Student: The target is a DUF1476 domain-containing protein from Cohaesibacter: MTTFDNREFGYEAKFAHDQEVIFRATARRNKLIAHWAADKLGFIEEEAGKYADLMIRNSLKVSDDDDVVHRILEDFRNHGMPWSEHRIRQKLSHFMSIALGEVTASA

The starting design is an 85-residue minibinder: MTLKERLSMLARIMRAVSELLAKPRYSKAEKRELDKAWDRAEATYKNVDIVERAGGTSGSPGGRVVSKQADDAANFAVDKIAALL

The predicted pose of the binder on its target:
């Protein structure tokens, strides 16, 4: 079921009530941030793909934004890149906007 | 991960598969794979539920068996879902 948050207005609210759209957008968002994180960690080619695949697969099983954010924070910390949780959540929100646009355009 | 957490995981997966199946965007072959994933997750959910209600935990002998079944069913479903993304 939806992990739909309470932000009901704007373009996100317009599409938030279609559960299939939200699921696909959330999955796409997680794919985008996983590849972004892999790039920041210096992974390339096959290694970057493996990192992103693992994150996407885990997010499908546990499915909340806190898990994605905390996994990236821990990976960044272990790589000497202590980003704030706030910065990672800003990236998550940014990629959600992109993902919603992509999912609705490709429908 | 506890047996209750595995029940929650399997329920989330079944809901996600059902939402994908509700739309006409996927081929018959893709829908067939999603149906297999749903059926396996449901069957495993029932097995985990039986053990959990009987007082089993993820560390008990029966609990370890159903925990592996749940993890395998979830991984199968995730593979099919990820292939569509």
């Amino acid at each position: 079921m939806t992990t739909f948050d309470n932000r009901e207005f704007g373009y996100e609210a317009k599409f938030a009530h279609d559960q299939e759209v939200i699921f696909r957008a959330t999955a796409r968002r997680n794919k985008l941030i996983a590849h972004w994180a892999a790039d920041k960690l210096g992974f390339i080619e096959e290694e970057a793909g493996k990192y992103a695949d693992l994150m996407i697969r885990n997010s499908l099983k546990v499915s909340d934004d806190d898990d994605v954010v905390h996994r990236i924070l821990e990976d960044f910390r272990n790589h000497g890149m202590p980003w704030s949780e706030h910065r990672i959540r800003q990236k998550l929100s940014h990629f959600m906007s992109i993902a919603l646009g992509e999912v609705t355009a490709s429908a | 991960m506890t047996l209750k957490e595995r029940l929650s995981m399997l329920a989330r997966i079944m809901r996600a598969v059902s939402e994908l199946l509700a739309k006409p965007r996927y081929s018959k072959a893709e829908k067939r794979e999603l149906d297999k994933a749903w059926d396996r997750a449901e069957a495993t959910y029932k097995n985990v539920d039986i053990v959990e209600r009987a007082g089993g935990t993820s560390g008990s002998p029966g609990g370890r068996v159903v925990s592996k079944q749940a993890d395998d069913a979830a991984n199968f479903a995730v593979d099919k879902i990820a292939a569509l993304l």

Where do they meet?

Tutor: The site includes two helical stretches of the target, one bearing Q19, E20, F23 and R24, the other I56, R57, L60 and K61, followed by loop residues V62 and S63. The binder faces them with helix 1, the loop after it, and helix 3. All structures and outcomes here are computed, not measured.

Student: Binder R12, in helix 1, hydrogen-bonds to the target's K61 backbone and touches S63, while loop residue K23 rests on target E20. Would you keep a variant with R12->T and K23->S, or drop it?

Tutor: Keep it as the parent; predicted binding improves greatly. T12 fits against target K61, V62 and S63, and S23 hydrogen-bonds to E20. Binder I13 also gains contact with K61, and L85 with F23. Shorter side chains may let the binder settle closer, but this pair cannot tell us which substitution matters.

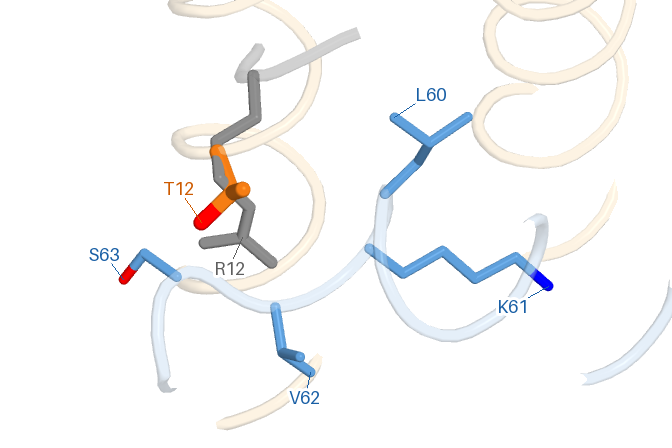
R12->T beside target L60, K61, V62 and S63, with the old side chain gray, the new one orange and target residues blue. Throughout, dashed lines are the polar contacts of just the one model drawn; some don't hold up in repeat predictions, and the text doesn't count them.

Student: I13, in helix 1, now leans on target K61. Any binding penalty from I13->D?

Tutor: Yes, a large predicted one, and no reliable bound arrangement emerges. Although lysine ends in a positive charge, its stem is hydrocarbon, which probably suits isoleucine better than aspartate.

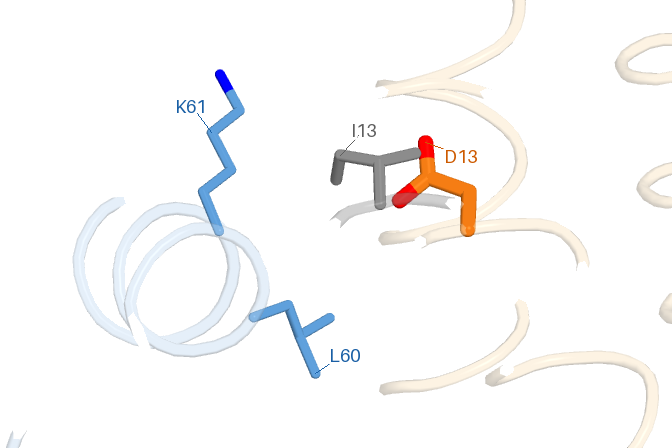
I13->D near target L60 and K61.

Student: E19, also in helix 1, only grazes target A16, Q19 and E20. Does E19->I leave binding intact?

Tutor: Yes, and it greatly improves modelled binding, so this becomes the parent. I19 lies against target E20 and F23. The substitution likely helps by covering the aromatic ring and removing a negative charge near E20.

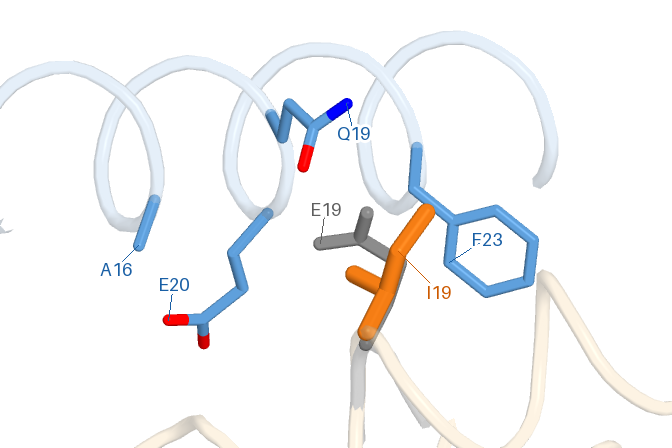
E19->I with target A16, Q19, E20 and F23.

Student: R64, in helix 3, has no lasting target contact. Would R64->K hurt the binder's grip?

Tutor: No, binding is expected to hold steady. Lysine keeps the charge and makes no lasting contact either. The parent retains R64.

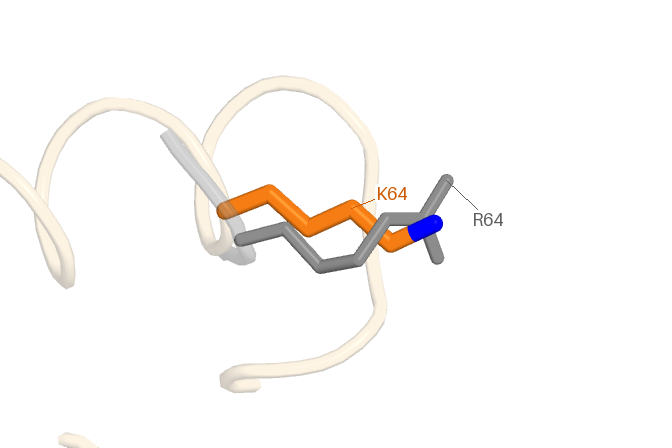
R64->K, with no target residue close enough to draw.

Student: M9, in helix 1, rests against target K61. Would you keep M9->Y or drop it?

Tutor: Drop it; predicted binding suffers badly. Tyrosine still meets K61, but binder T12 loses target V62 and I19 loses target F23. A rigid ring replacing flexible methionine may displace the helix.

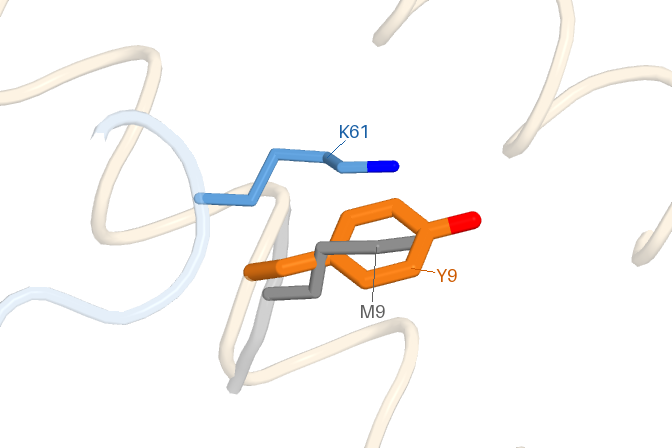
M9->Y beside target K61.

Student: V78, in helix 3, nestles among target R57, L60 and K61. Any penalty from combining V78->Y with M9->D, at that other K61 contact?

Tutor: Yes, a severe one in the prediction, which finds no convincing complex. Crowding at 78 or lost nonpolar contact at 9 could be responsible; the pair doesn't separate them.

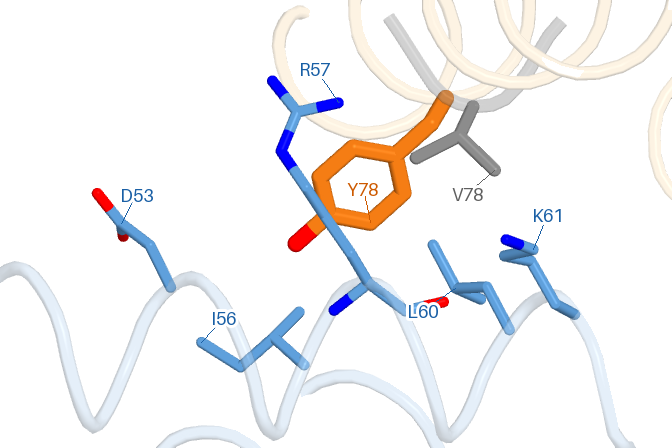
V78->Y among target D53, I56, R57, L60 and K61.

Student: N75, in helix 3, hydrogen-bonds to target K61. Does N75->D leave binding intact?

Tutor: Yes, computed binding is essentially untouched. D75 forms salt bridges with target R57 and K61, but the cost of pulling water away from those charges may cancel the gain. The parent keeps N75.

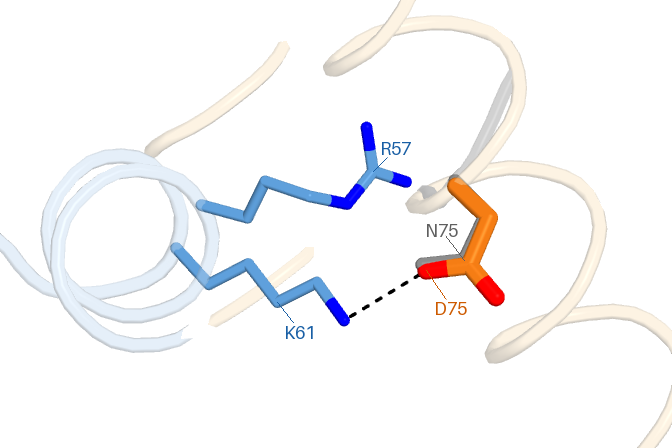
N75->D with target R57 and K61.

Student: Binder loop residue R25 forms a salt bridge with target E20 and lies against the like-charged R24. Would R25->Y hurt the grip?

Tutor: Yes, it is predicted to weaken binding. Tyrosine touches E20 without the salt bridge, and binder S23 loses its packing there. The attraction to E20 seems worth the nearby positive charge, so R25 stays.

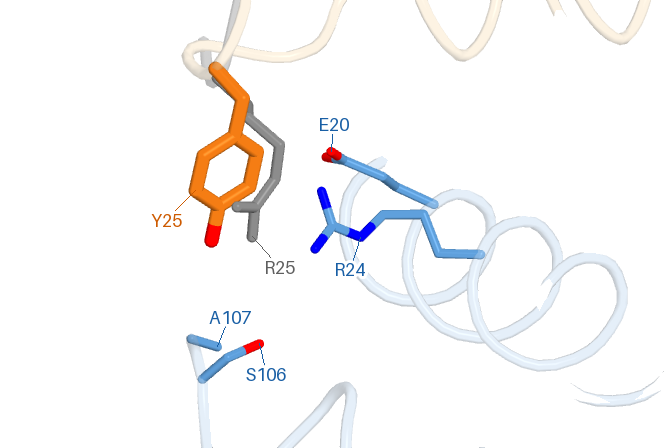
R25->Y near target E20, R24, S106 and A107.

Student: L85, at the binder's tail, touches target F23. Keep L85->E or drop it?

Tutor: Drop it; modelled binding falls sharply. Glutamate only skims target R24 and S106, and binder I19 loses F23 as well. A charged side chain is probably a poor replacement for leucine against that ring.

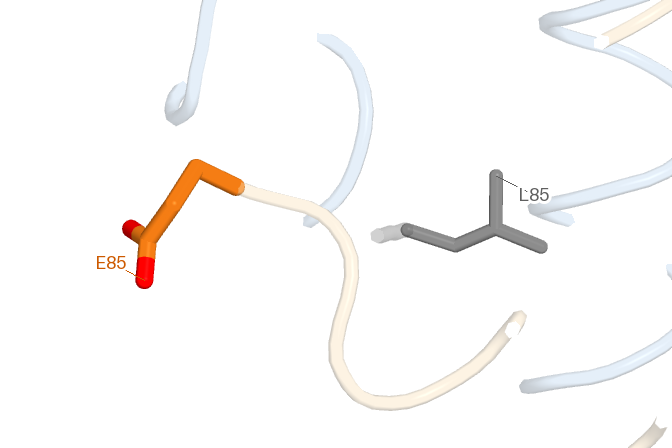
L85->E, with the old binder laid onto the new pose and no target residue close enough to draw.

Student: Binder loop residue Y26 brushes target E20 and R24, while V78 sits against R57, L60 and K61. Any penalty from Y26->D together with V78->D?

Tutor: Yes, a heavy predicted penalty, with no trustworthy placement of the binder. Burying a charge beside target L60 is a plausible cause, though Y26->D may contribute.

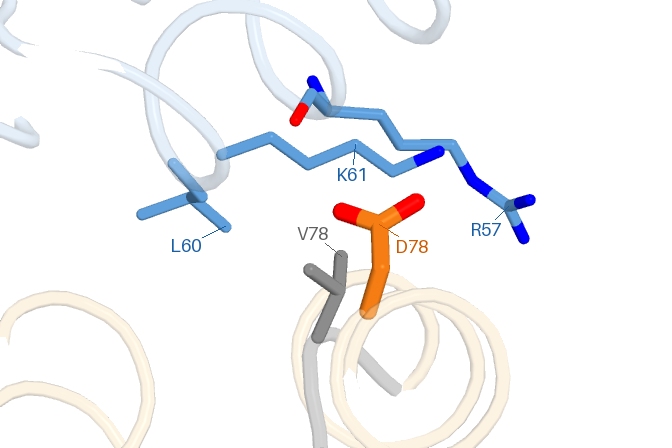
V78->D with target R57, L60 and K61.

Student: Does V78->Y alone, at those same three target residues, leave binding intact?

Tutor: No, it greatly impairs predicted binding, and the binder's position is again uncertain. Tyrosine therefore does harm without M9->D, probably because the space that fits valine cannot take a ring.

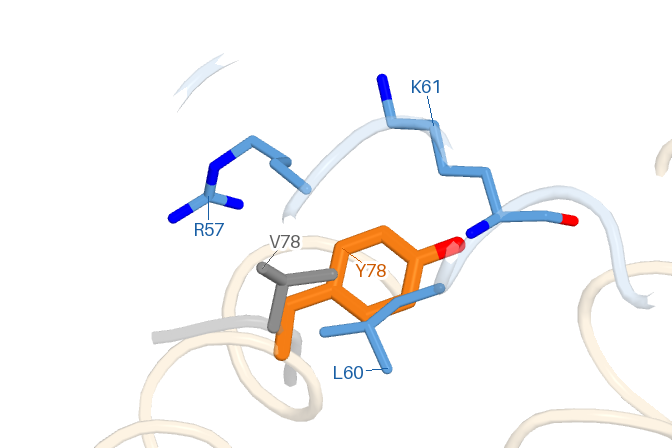
V78->Y beside target R57, L60 and K61.

Student: Would M9->W with V78->F hurt the grip? Both original residues touch target K61, and V78 also meets R57 and L60.

Tutor: Yes, binding is expected to be much weaker, and no dependable complex appears. Neither substitution is isolated, but the result agrees with both single tyrosine variants: these positions seem intolerant of aromatic bulk.

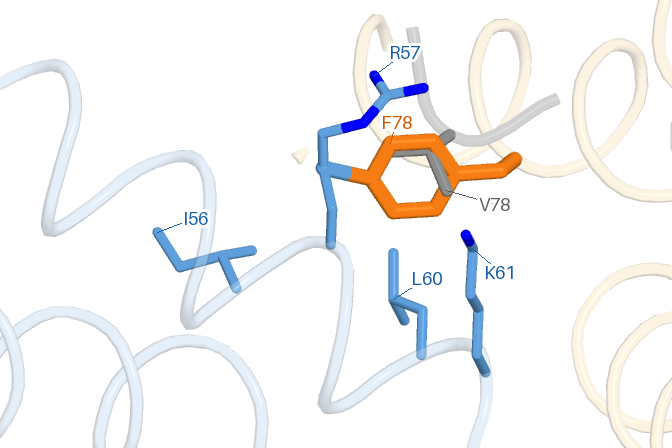
V78->F among target I56, R57, L60 and K61.

Student: A74, in helix 3, only just reaches target K61. Would you keep A74->L or drop it?

Tutor: Either way; predicted binding hardly shifts. Leucine makes fuller contact with K61, but binder N75 loses its hydrogen bond to that lysine, perhaps an even trade. The parent keeps A74.

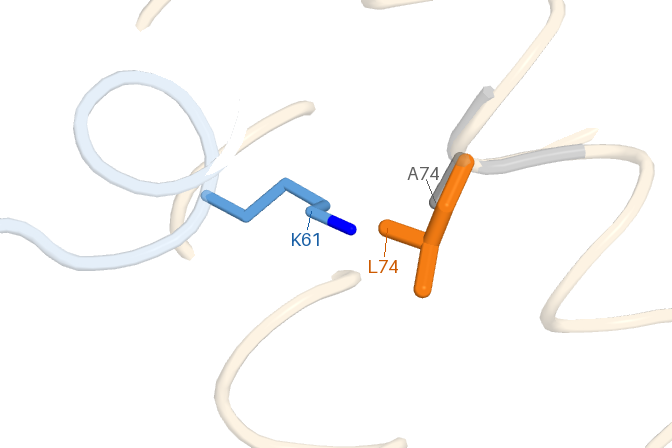
A74->L beside target K61.

Student: Binder S23 touches and hydrogen-bonds to target E20. Any penalty from S23->K, which restores the starting residue?

Tutor: Yes, a penalty is predicted, so S23 stays. Lysine touches target H17 and E20 and hydrogen-bonds to H17, while binder Y26 gains a hydrogen bond to E20. However, I19 loses target F23 and R25 loses its packing against target R24. The longer side chain may disturb its neighbors' fit, which suggests serine contributed to the earlier paired gain.

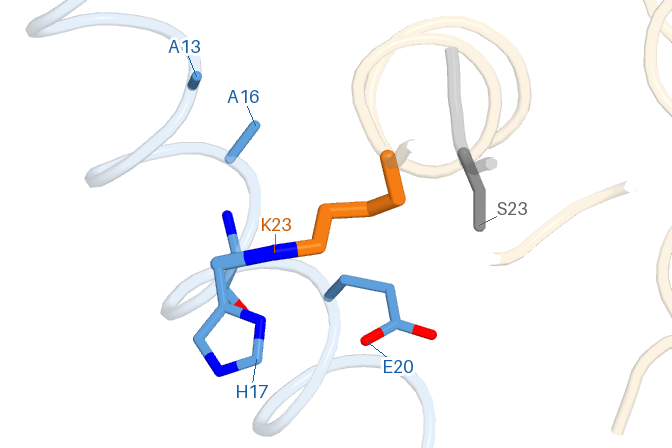
S23->K with target A13, A16, H17 and E20.

Student: R15, in helix 1, makes glancing contact with target S63. Does R15->K leave binding intact?

Tutor: Yes, modelled binding is about the same. Lysine merely brushes target Q19, so this position looks peripheral. The parent is unchanged.

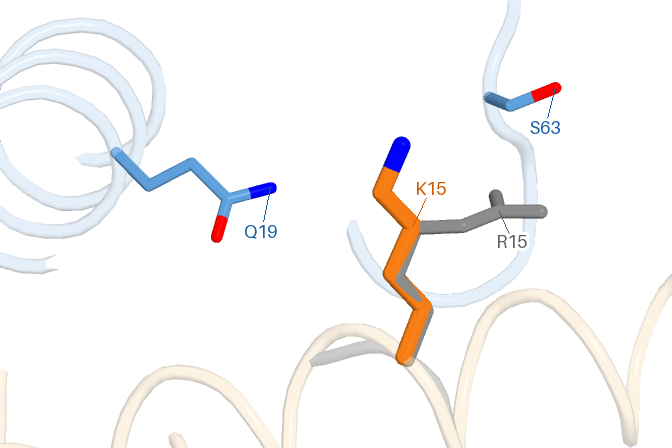
R15->K near target Q19 and S63.

Student: Binder I19 lies against target E20 and F23. Would I19->N hurt the grip?

Tutor: Yes, predicted binding weakens. Asparagine still reaches F23 but loses E20. Isoleucine outperforms both glutamate and asparagine here, suggesting that nonpolar surface matters beyond simply removing a charge.

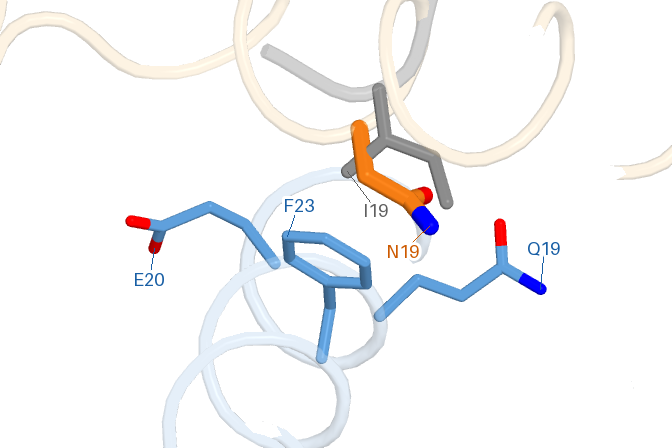
I19->N with target Q19, E20 and F23.

Student: A82, in helix 3, makes no consistent target contact. Keep A82->L or drop it?

Tutor: Keep it; computed binding improves, and this becomes the parent. Leucine reaches target I56 and L60, and binder N75 gains a backbone hydrogen bond with target R57. The longer side chain apparently covers a hydrophobic patch beyond alanine's reach.

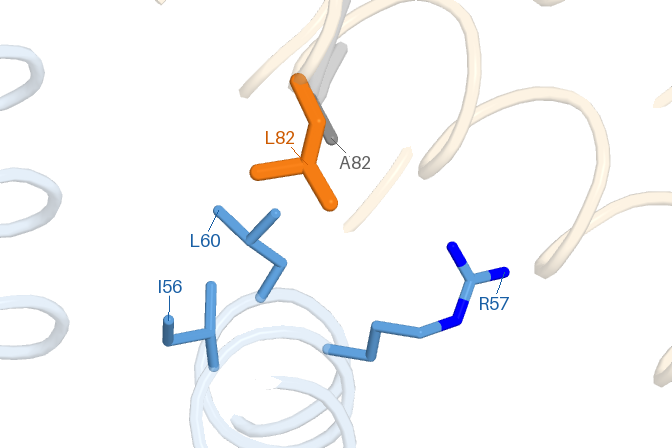
A82->L beside target I56, R57 and L60.

Student: Binder T12 rests on target K61 and V62. Any penalty from T12->G?

Tutor: None predicted, and no bonus either. Glycine has no stable contact, binder I13 loses K61, and N75 loses its backbone hydrogen bond with target R57, so the contacts don't explain the result. Threonine stays, but seems dispensable.

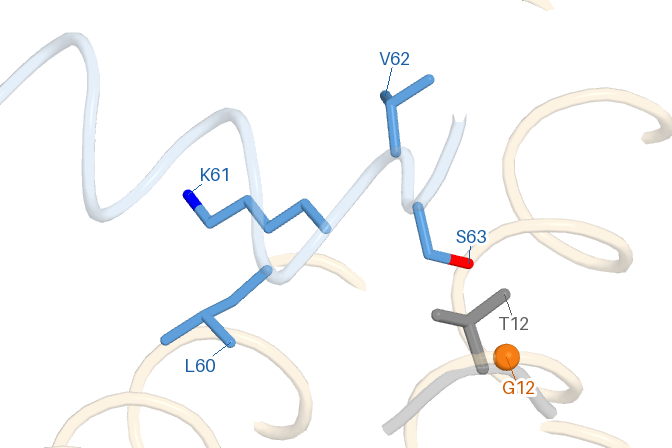
T12->G near target L60, K61, V62 and S63.

Student: Binder S23 hydrogen-bonds to target E20, and V78 sits among R57, L60 and K61. Would S23->H with V78->E hurt the grip?

Tutor: Yes, predicted binding weakens greatly. H23 touches target H17 and E20 without serine's hydrogen bond. E78 keeps valine's neighbors and adds salt bridges to R57 and K61, while binder R25 and Y26 gain contacts with E20. Yet I13, I19 and R25 lose their packing against target K61, F23 and R24, respectively. The new polar contacts seem not to repay a disturbed fit, though neither substitution can be blamed alone.

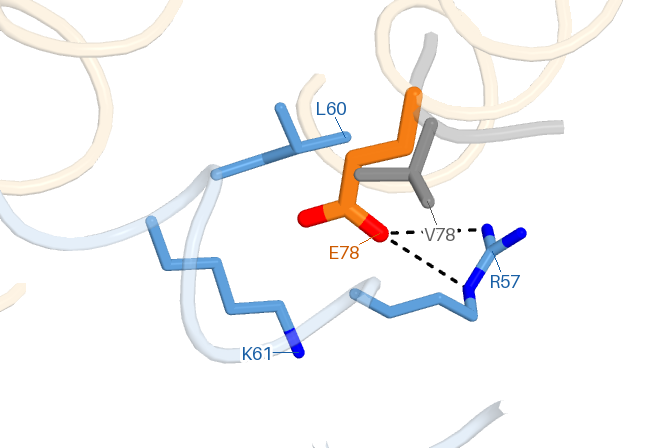
V78->E with target R57, L60 and K61.

Student: Which design ranks best overall?

Tutor: The one carrying R12->T, K23->S, E19->I and A82->L. Its predicted binding is far better than the starting design's, and its interface is modelled with confidence.

Its sequence is: MTLKERLSMLATIMRAVSILLASPRYSKAEKRELDKAWDRAEATYKNVDIVERAGGTSGSPGGRVVSKQADDAANFAVDKILALL

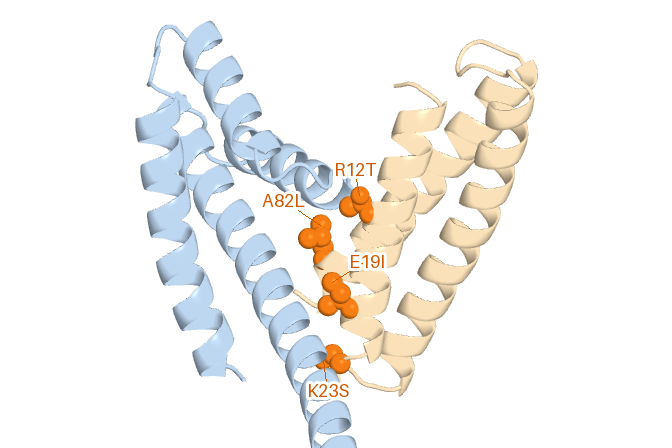
The whole final complex, with the target pale blue, the binder pale orange and side chains that differ from the start as orange spheres.

Student: So what does this target want from a binder?

Tutor: The predictions favor well-fitted aliphatic side chains. Binder A16, I19, L20, I81 and L85 surround target F23, while L82 covers target I56 and, with I81, L60. Binder M9 and I13 lie along target K61, and compact V78 fits among R57, L60 and K61.

Around that core, they favor small, polar S23 and positive R25 facing target E20. Binder N75 and D79 supply polar partners for target K61 and R57, though extra salt bridges from position 75 bring no predicted gain. Positions 12, 15, 64 and 74 show some tolerance for change.

They disfavor aromatic rings at binder positions 9 and 78, acidic residues at 13, 19 and 85, asparagine at 19, lysine at 23 and tyrosine at 25. Acidic residues at 78 also look risky, although that evidence comes only from paired substitutions.